# Side-chain preferences of a minibinder against a Chitinophaga outer membrane insertion signal

The target, the outer membrane insertion C-terminal signal protein from Chitinophaga, posed the problem of covering a largely nonpolar surface. Its strands displayed aromatic and branched aliphatic side chains, while a nearby loop carried positively charged arginines. A 72-residue minibinder had to meet this surface with side chains from three helices.

Target sequence: MRMLTTLFLFTCIAAQAQDSTAKKLRFSLEGMIGVSFGNSLTAINVGGPHLKLKVGEQWSVGICALPSLFIHEGKPEPKLGLGFRVDYRRFVFLVPGYYLSNQSRWLWSYGIGYKFH

Starting binder sequence: SNEEEFMRILAELHKTAKKFGAAENDGDAKKAKKAKKKLEKLFDELFEVGDKMGLSKEEAFFRFAAYVVANQ

Modelled complex:
Amino acid sequence: MRMLTTLFLFTCIAAQAQDSTAKKLRFSLEGMIGVSFGNSLTAINVGGPHLKLKVGEQWSVGICALPSLFIHEGKPEPKLGLGFRVDYRRFVFLVPGYYLSNQSRWLWSYGIGYKFH
Amino acid sequence: SNEEEFMRILAELHKTAKKFGAAENDGDAKKAKKAKKKLEKLFDELFEVGDKMGLSKEEAFFRFAAYVVANQ
Repeated sequence: MRMLTTLFLFTCIAAQAQDSTAKKLRFSLEGMIGVSFGNSLTAINVGGPHLKLKVGEQWSVGICALPSLFIHEGKPEPKLGLGFRVDYRRFVFLVPGYYLSNQSRWLWSYGIGYKFH
Repeated sequence: SNEEEFMRILAELHKTAKKFGAAENDGDAKKAKKAKKKLEKLFDELFEVGDKMGLSKEEAFFRFAAYVVANQ
């Protein structure tokens, strides 16, 4: 249910930018550190590949893959987060999801990152 | 001292960031927006105090990330 709210918000932002999409779409790699929080979940994220659409002068929305230290129920492990981002200046609002293969489900988290460039 | 103030801001950032995550998980847009505004203010304060300690913004944010790991 919260994933649908996040997708709806992202879809609405993307639709508002539709007329300018081709020139504002970027694939890049970056230096970034982020932290995110969910239910019994803390993650420390670093920058990875991402695809962004510029939707304002200092705003971008996108999807990303985030190498992370995933701490769930007190157990740390390395894990790749896949999710959504909203960039404002050097700040990144992050929505990383982590797949739990043992439980066949996604855990979602919400956080903030800071870009080095 | 600047170091004591920096540590106080880190603790407030951690608490507020967890409130932001919880509000987003609950779908409470009003609480999430309030927490987000407070985070913006707290990062401004962190960077200001960090600058007095000779820290770059990147170093100050890294110290926040380390604080989160140490206190999760």

In the starting model, binder helix 1 lay against target F37 and Y110, and helix 2 against target F91, F93, I112 and Y114. Helix 3 stretched from target R90 and F116 across I33 and V35 to I44. All structures and binding changes were computed from predictions of each variant's interface, not measured. Each round compared one mutation with the current lead, the best design up to that point.

## 1. E24M

Predicted engagement of the target by the E24M variant intensified. This helix 1 position rested against target Y110 both before and after the mutation. Methionine replaced a charged carboxylate with a flexible, nonpolar thioether, which probably made a better neighbour for the tyrosine ring and cost less to remove from water. E24M was carried forward.

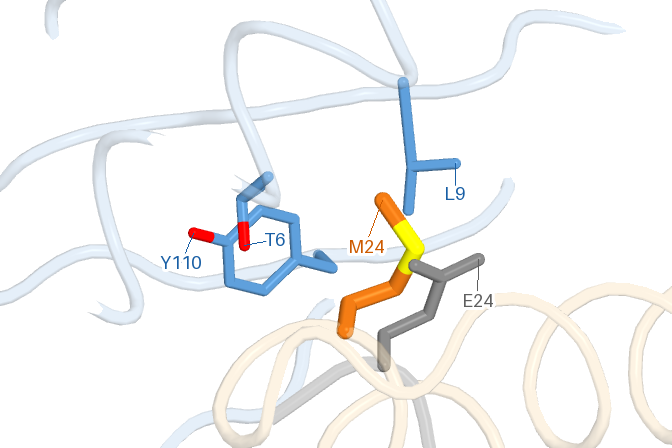
E24M is shown with target T6, L9 and Y110, with the old side chain in gray, the new one in orange and target residues in blue. These views use one predicted model apiece and draw its polar contacts as dashes; the discussion ignores those that don't recur across predictions.

## 2. M24Y

Following M24Y, predicted binding to the target was sharply reduced. Methionine had lain against target Y110, but the tyrosine variant could not be placed on the target with confidence. A broad, rigid ring may have been too bulky for the space, although no reliable contacts were available to confirm this. The current lead kept M24.

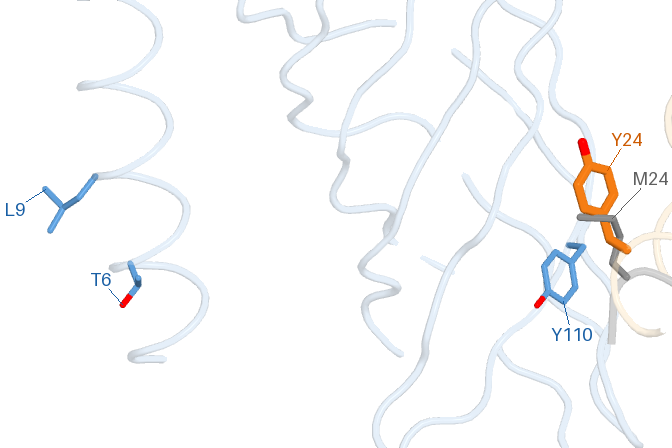
M24Y is shown with target T6, L9 and Y110.

## 3. Q72K

The effect of Q72K on the binder was to lower its predicted affinity. Glutamine, in the loop at the binder's C terminus, had touched target T42 and I71 and formed a hydrogen bond with T42. Lysine retained only the contact with target I71, suggesting that a neutral amide suited the threonine better than a longer, charged side chain did. Q72 was retained.

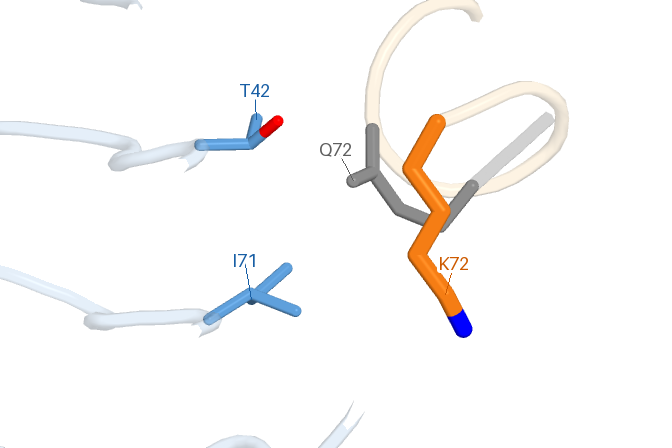
Q72K is shown beside target T42 and I71.

## 4. M24F

When the binder was modified by M24F, its computed affinity fell steeply. The methionine contact with target Y110 gave way to a complex with no dependable arrangement. Because phenylalanine behaved like tyrosine, the difficulty probably lay in the aromatic ring they share and not in the tyrosine hydroxyl. The mutation was set aside.

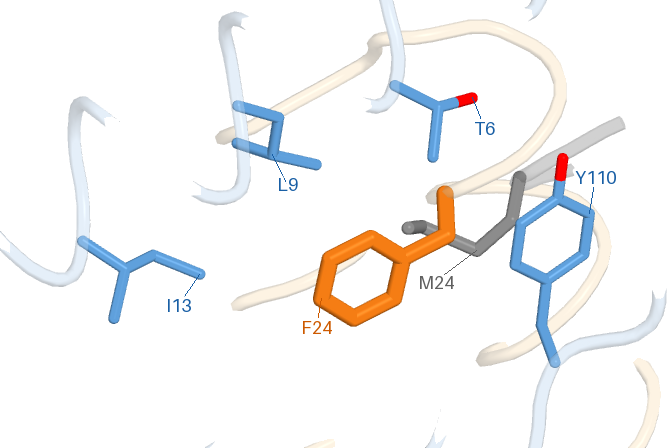
M24F is shown with target T6, L9, I13 and Y110.

## 5. F61W

F61W left the binder's modelled hold on the target about as it was in the current lead. On helix 3, tryptophan kept the contacts of phenylalanine with target I33, I112, G113 and Y114, and also reached target G34. Binder N25 gained a contact with target G38 and hydrogen bonds to the backbone of target N39 and W108.

On helix 2, however, binder K36, F43 and F47 lost touch with target F93, F91 and Y114, respectively. The larger ring appeared to redistribute contacts without a net benefit, and it was not adopted.

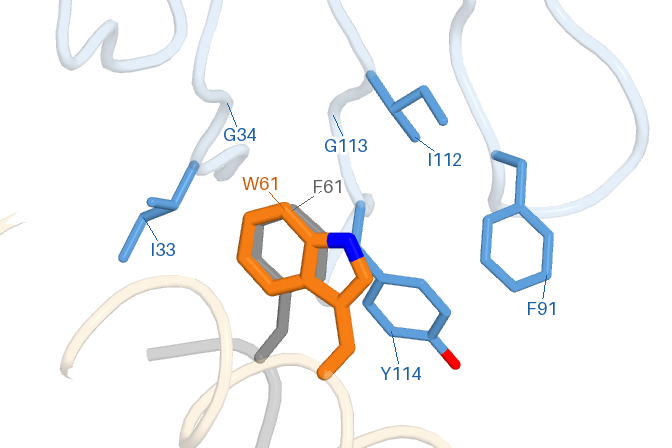
F61W is shown among target I33, G34, F91, I112, G113 and Y114.

## 6. M24Q

M24Q was predicted to give a far poorer binder than the current lead. Glutamine still met target Y110, but binder F20 lost its contact with that ring, and binder V68 parted from target V35. Glutamine resembles methionine in length, so size was an unlikely cause. More plausibly, its polar amide was poorly compensated for the loss of water beside the ring. M24 stayed in place.

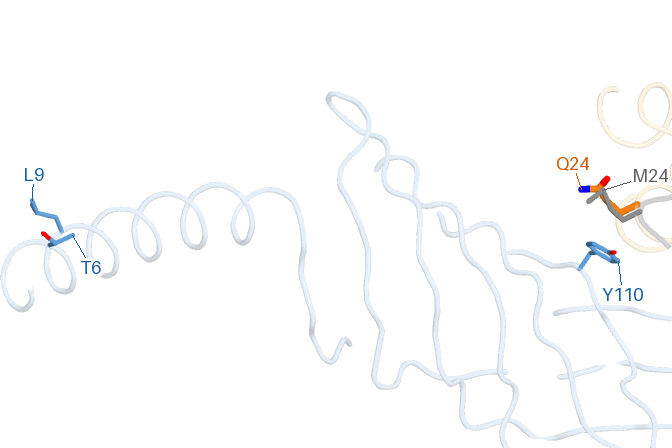
M24Q is shown near target T6, L9 and Y110.

## 7. E58Y

Modelled engagement of the target waned in the E58Y variant. Glutamate on helix 3 had formed a salt bridge with target R90 while lying against target Y114 and F116, whereas tyrosine touched only F116. Binder F47 and F61 also lost target F91 and I112, respectively, and binder F20 moved from target Y110 to G111. The added ring apparently did not make up for the lost charge pair and packing, so E58 was kept.

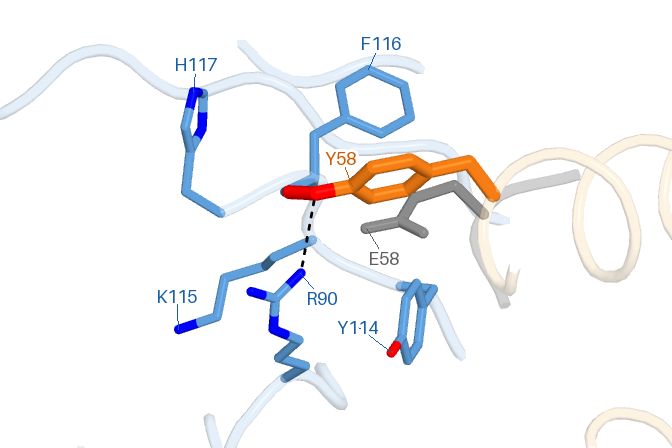
E58Y is shown with target R90, Y114, K115, F116 and H117.

## 8. F62I

Following F62I, predicted binding to the target was enhanced. Phenylalanine at this helix 3 position had contacted target I33, and isoleucine preserved that contact while adding target F116. Since the smaller residue made the additional contact, its compact, branched shape probably fitted better between the target's strand and loop. F62I joined E24M in the current lead.

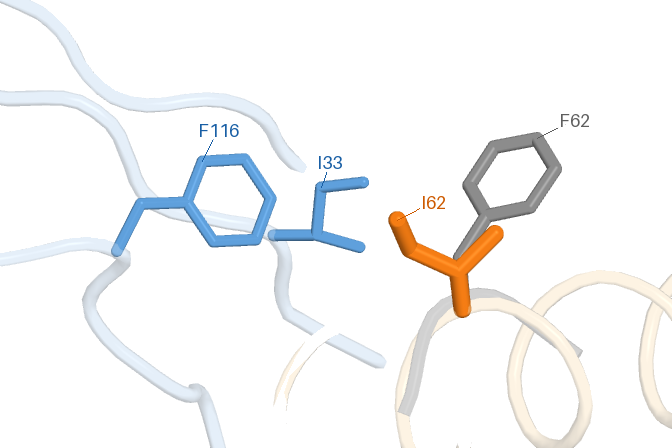
F62I is shown beside target I33 and F116.

## 9. G21Y

G21Y greatly lowered the binder's expected affinity. Glycine on helix 1 had only grazed target F37 and Y110, while tyrosine pressed against both and against target G38. Binder L39, E40 and V69 gained contacts with target I112, F91 and I71, respectively. However, binder F20 and N25 both lost target Y110, and binder F47 lost target F91.

The absence of a side chain may have let helix 1 sit close to the target, so that a large ring made its own contacts at the expense of its neighbours. G21 was retained.

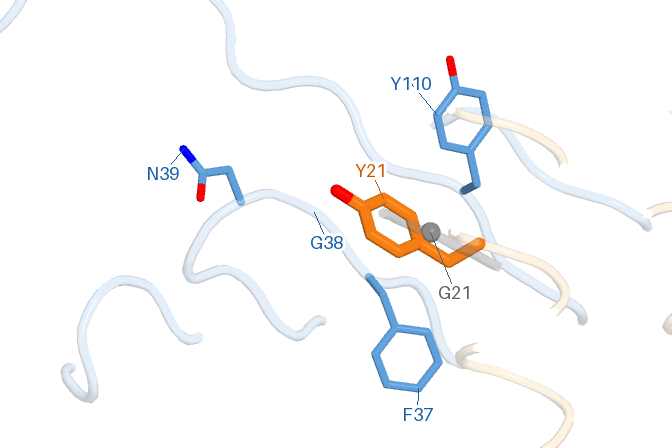
G21Y is shown with target F37, G38, N39 and Y110.

## 10. F64Y

With the binder modified by F64Y, its predicted affinity held roughly steady. Either ring on helix 3 rested against target V35. The added hydroxyl gained no new partner, which suggested that the shared aromatic surface was what mattered against the valine. The current lead kept F64.

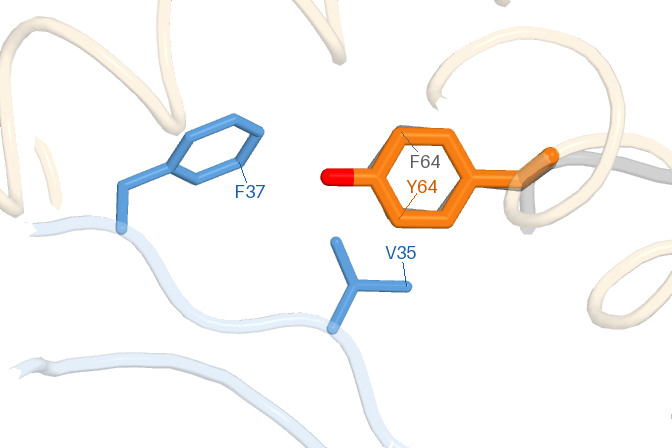
F64Y is shown beside target V35 and F37.

## 11. E58M

E58M left the modelled hold on the target much looser than that of the current lead. Methionine kept the contact with target F116 but lost target Y114 and the salt bridge to target R90. Binder F47, F61 and I62 separated from target F91, I112 and F116, respectively, although binder F20 gained target G111 and binder E40 gained target F93.

Both uncharged replacements at position 58 had thus fared worse than glutamate. Its charge probably helped to seat helix 3 in this pose, and E58 was again retained.

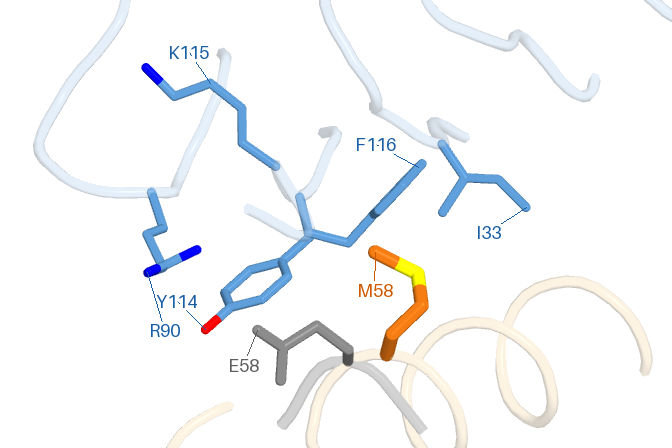
E58M is shown with target I33, R90, Y114, K115 and F116.

## 12. F61L

Predicted engagement of the target by the F61L variant intensified greatly. Leucine kept target I33 and Y114, gave up target I112 and G113, and reached target F116 as the binder shifted on the surface. Binder F20 moved from target Y110 to G111, binder L39 met target I112, and binder E40 took over from F47 against target F91. The salt bridge between binder E58 and target R90 was lost, so it was evidently dispensable in this arrangement.

Phenylalanine and tryptophan had performed similarly here, and the smaller aliphatic residue may have allowed a seating that neither ring permitted. F61L was carried forward.

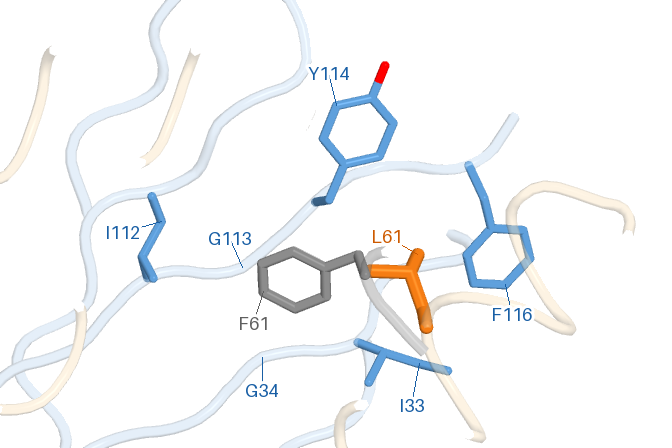
F61L is shown among target I33, G34, I112, G113, Y114 and F116.

## 13. E40G

Following E40G, computed binding to the target was severely reduced. Glutamate on helix 2 had lain against target Y88 and F91, and the glycine variant yielded no trustworthy placement. Glycine removed the side chain that met those rings, and its flexibility may also have destabilized the helix. The two explanations could not be separated, and E40 was kept.

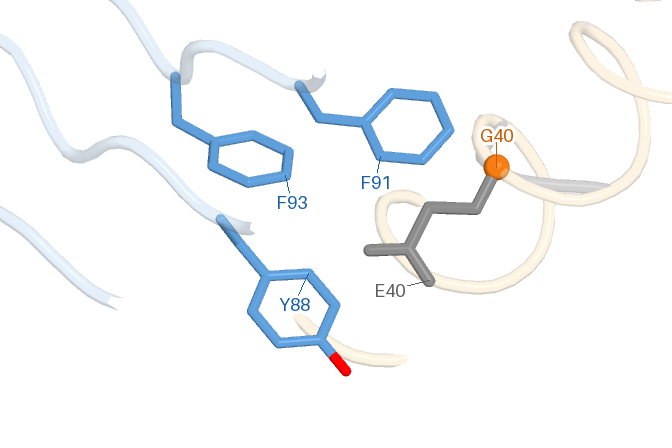
E40G is shown with target Y88, F91 and F93, with the variant laid onto the earlier design's pose.

## 14. F43L

The effect of F43L was to lower the binder's predicted affinity. Leucine on helix 2 touched target F91 and I112, just as phenylalanine had. Elsewhere, target F93 lost binder F20 and gained binder E40. These contacts did not clearly explain the decline, though the larger ring may have filled the space beside target F91 more completely. F43 remained in the current lead.

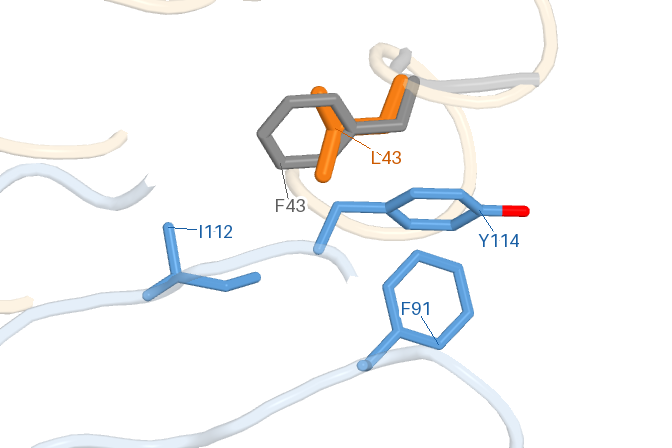
F43L is shown with target F91, I112 and Y114.

## 15. K36F

When the binder was modified by K36F, its modelled affinity rose. Lysine on helix 2 had touched only target F93, whereas phenylalanine lay against target Y88, F91, F93 and I112. This largely aromatic patch probably favored a nonpolar ring over a charged chain.

Binder F20 also gained target I112 as binder F43 lost it. The improvement came even though binder V68 left target F37 and binder K57 approached the like-charged target R90. K36F was carried forward.

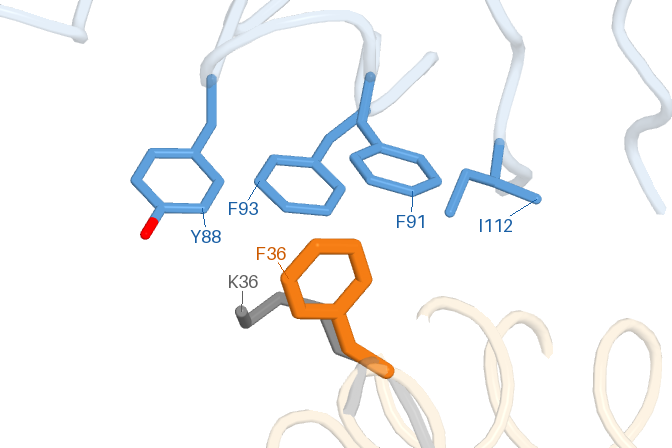
K36F is shown with target Y88, F91, F93 and I112, with the old binder laid onto the new pose.

## 16. M24T

M24T was predicted to give a binder roughly on par with the current lead. Threonine maintained the contact with target Y110, perhaps because its methyl group supplied enough nonpolar surface without a bulky ring or a long, polar-tipped chain. It was tested in a later design than the other residues at this position, which limited direct comparison with them. M24 was retained.

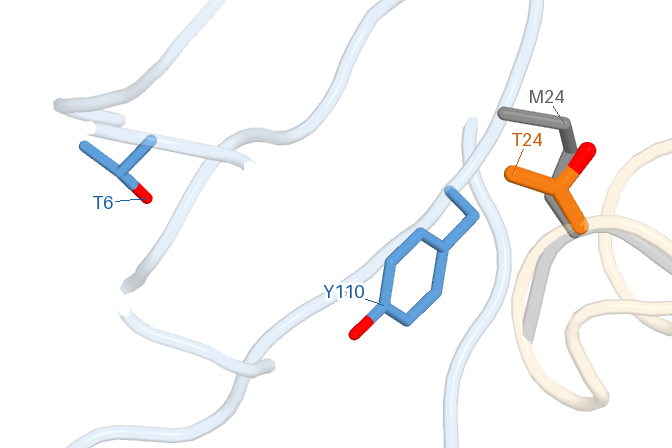
M24T is shown beside target T6 and Y110.

## The final design and the target's preferences

The best design of the series carried E24M+K36F+F61L+F62I. It was predicted to bind far better than the starting design, and its interface was modelled with confidence.

Final binder sequence: SNEEEFMRILAELHKTAKKFGAAMNDGDAKKAKKAFKKLEKLFDELFEVGDKMGLSKEEALIRFAAYVVANQ

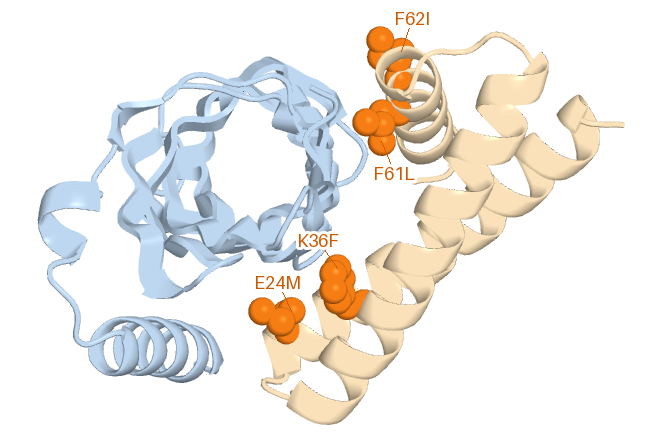
The whole final complex is shown with the target in pale blue, the binder in pale orange and the side chains that differ from the start as orange spheres.

The predictions favored a mostly nonpolar binding face with side-chain size matched to each position. On helix 1, binder H14, A17 and K18 covered target F37, and binder F20 met target F93, G111 and I112, although none of these was varied. Glycine was much preferred to tyrosine at binder position 21. Against target Y110, position 24 favored methionine and accepted threonine, while glutamate was poorer and glutamine, phenylalanine and tyrosine were far poorer.

On helix 2, the aromatic patch around target F91 favored phenylalanine at binder positions 36 and 43, and glutamate over glycine at 40. Helix 3 differed, with leucine at 61 and isoleucine at 62 outperforming phenylalanine against target I33 and F116. Binder position 64 accepted phenylalanine or tyrosine against target V35. Among the polar residues, glutamine was favored over lysine at 72, beside target T42. Glutamate was favored at 58, though it was tested only before the shift that removed its salt bridge.

Overall, the predictions favored rings on helix 2 and compact aliphatic side chains at binder positions 61 and 62. They argued against rings at 21 or 24, a long polar side chain at 24, glycine at 40, and trading away the polar groups at 58 and 72.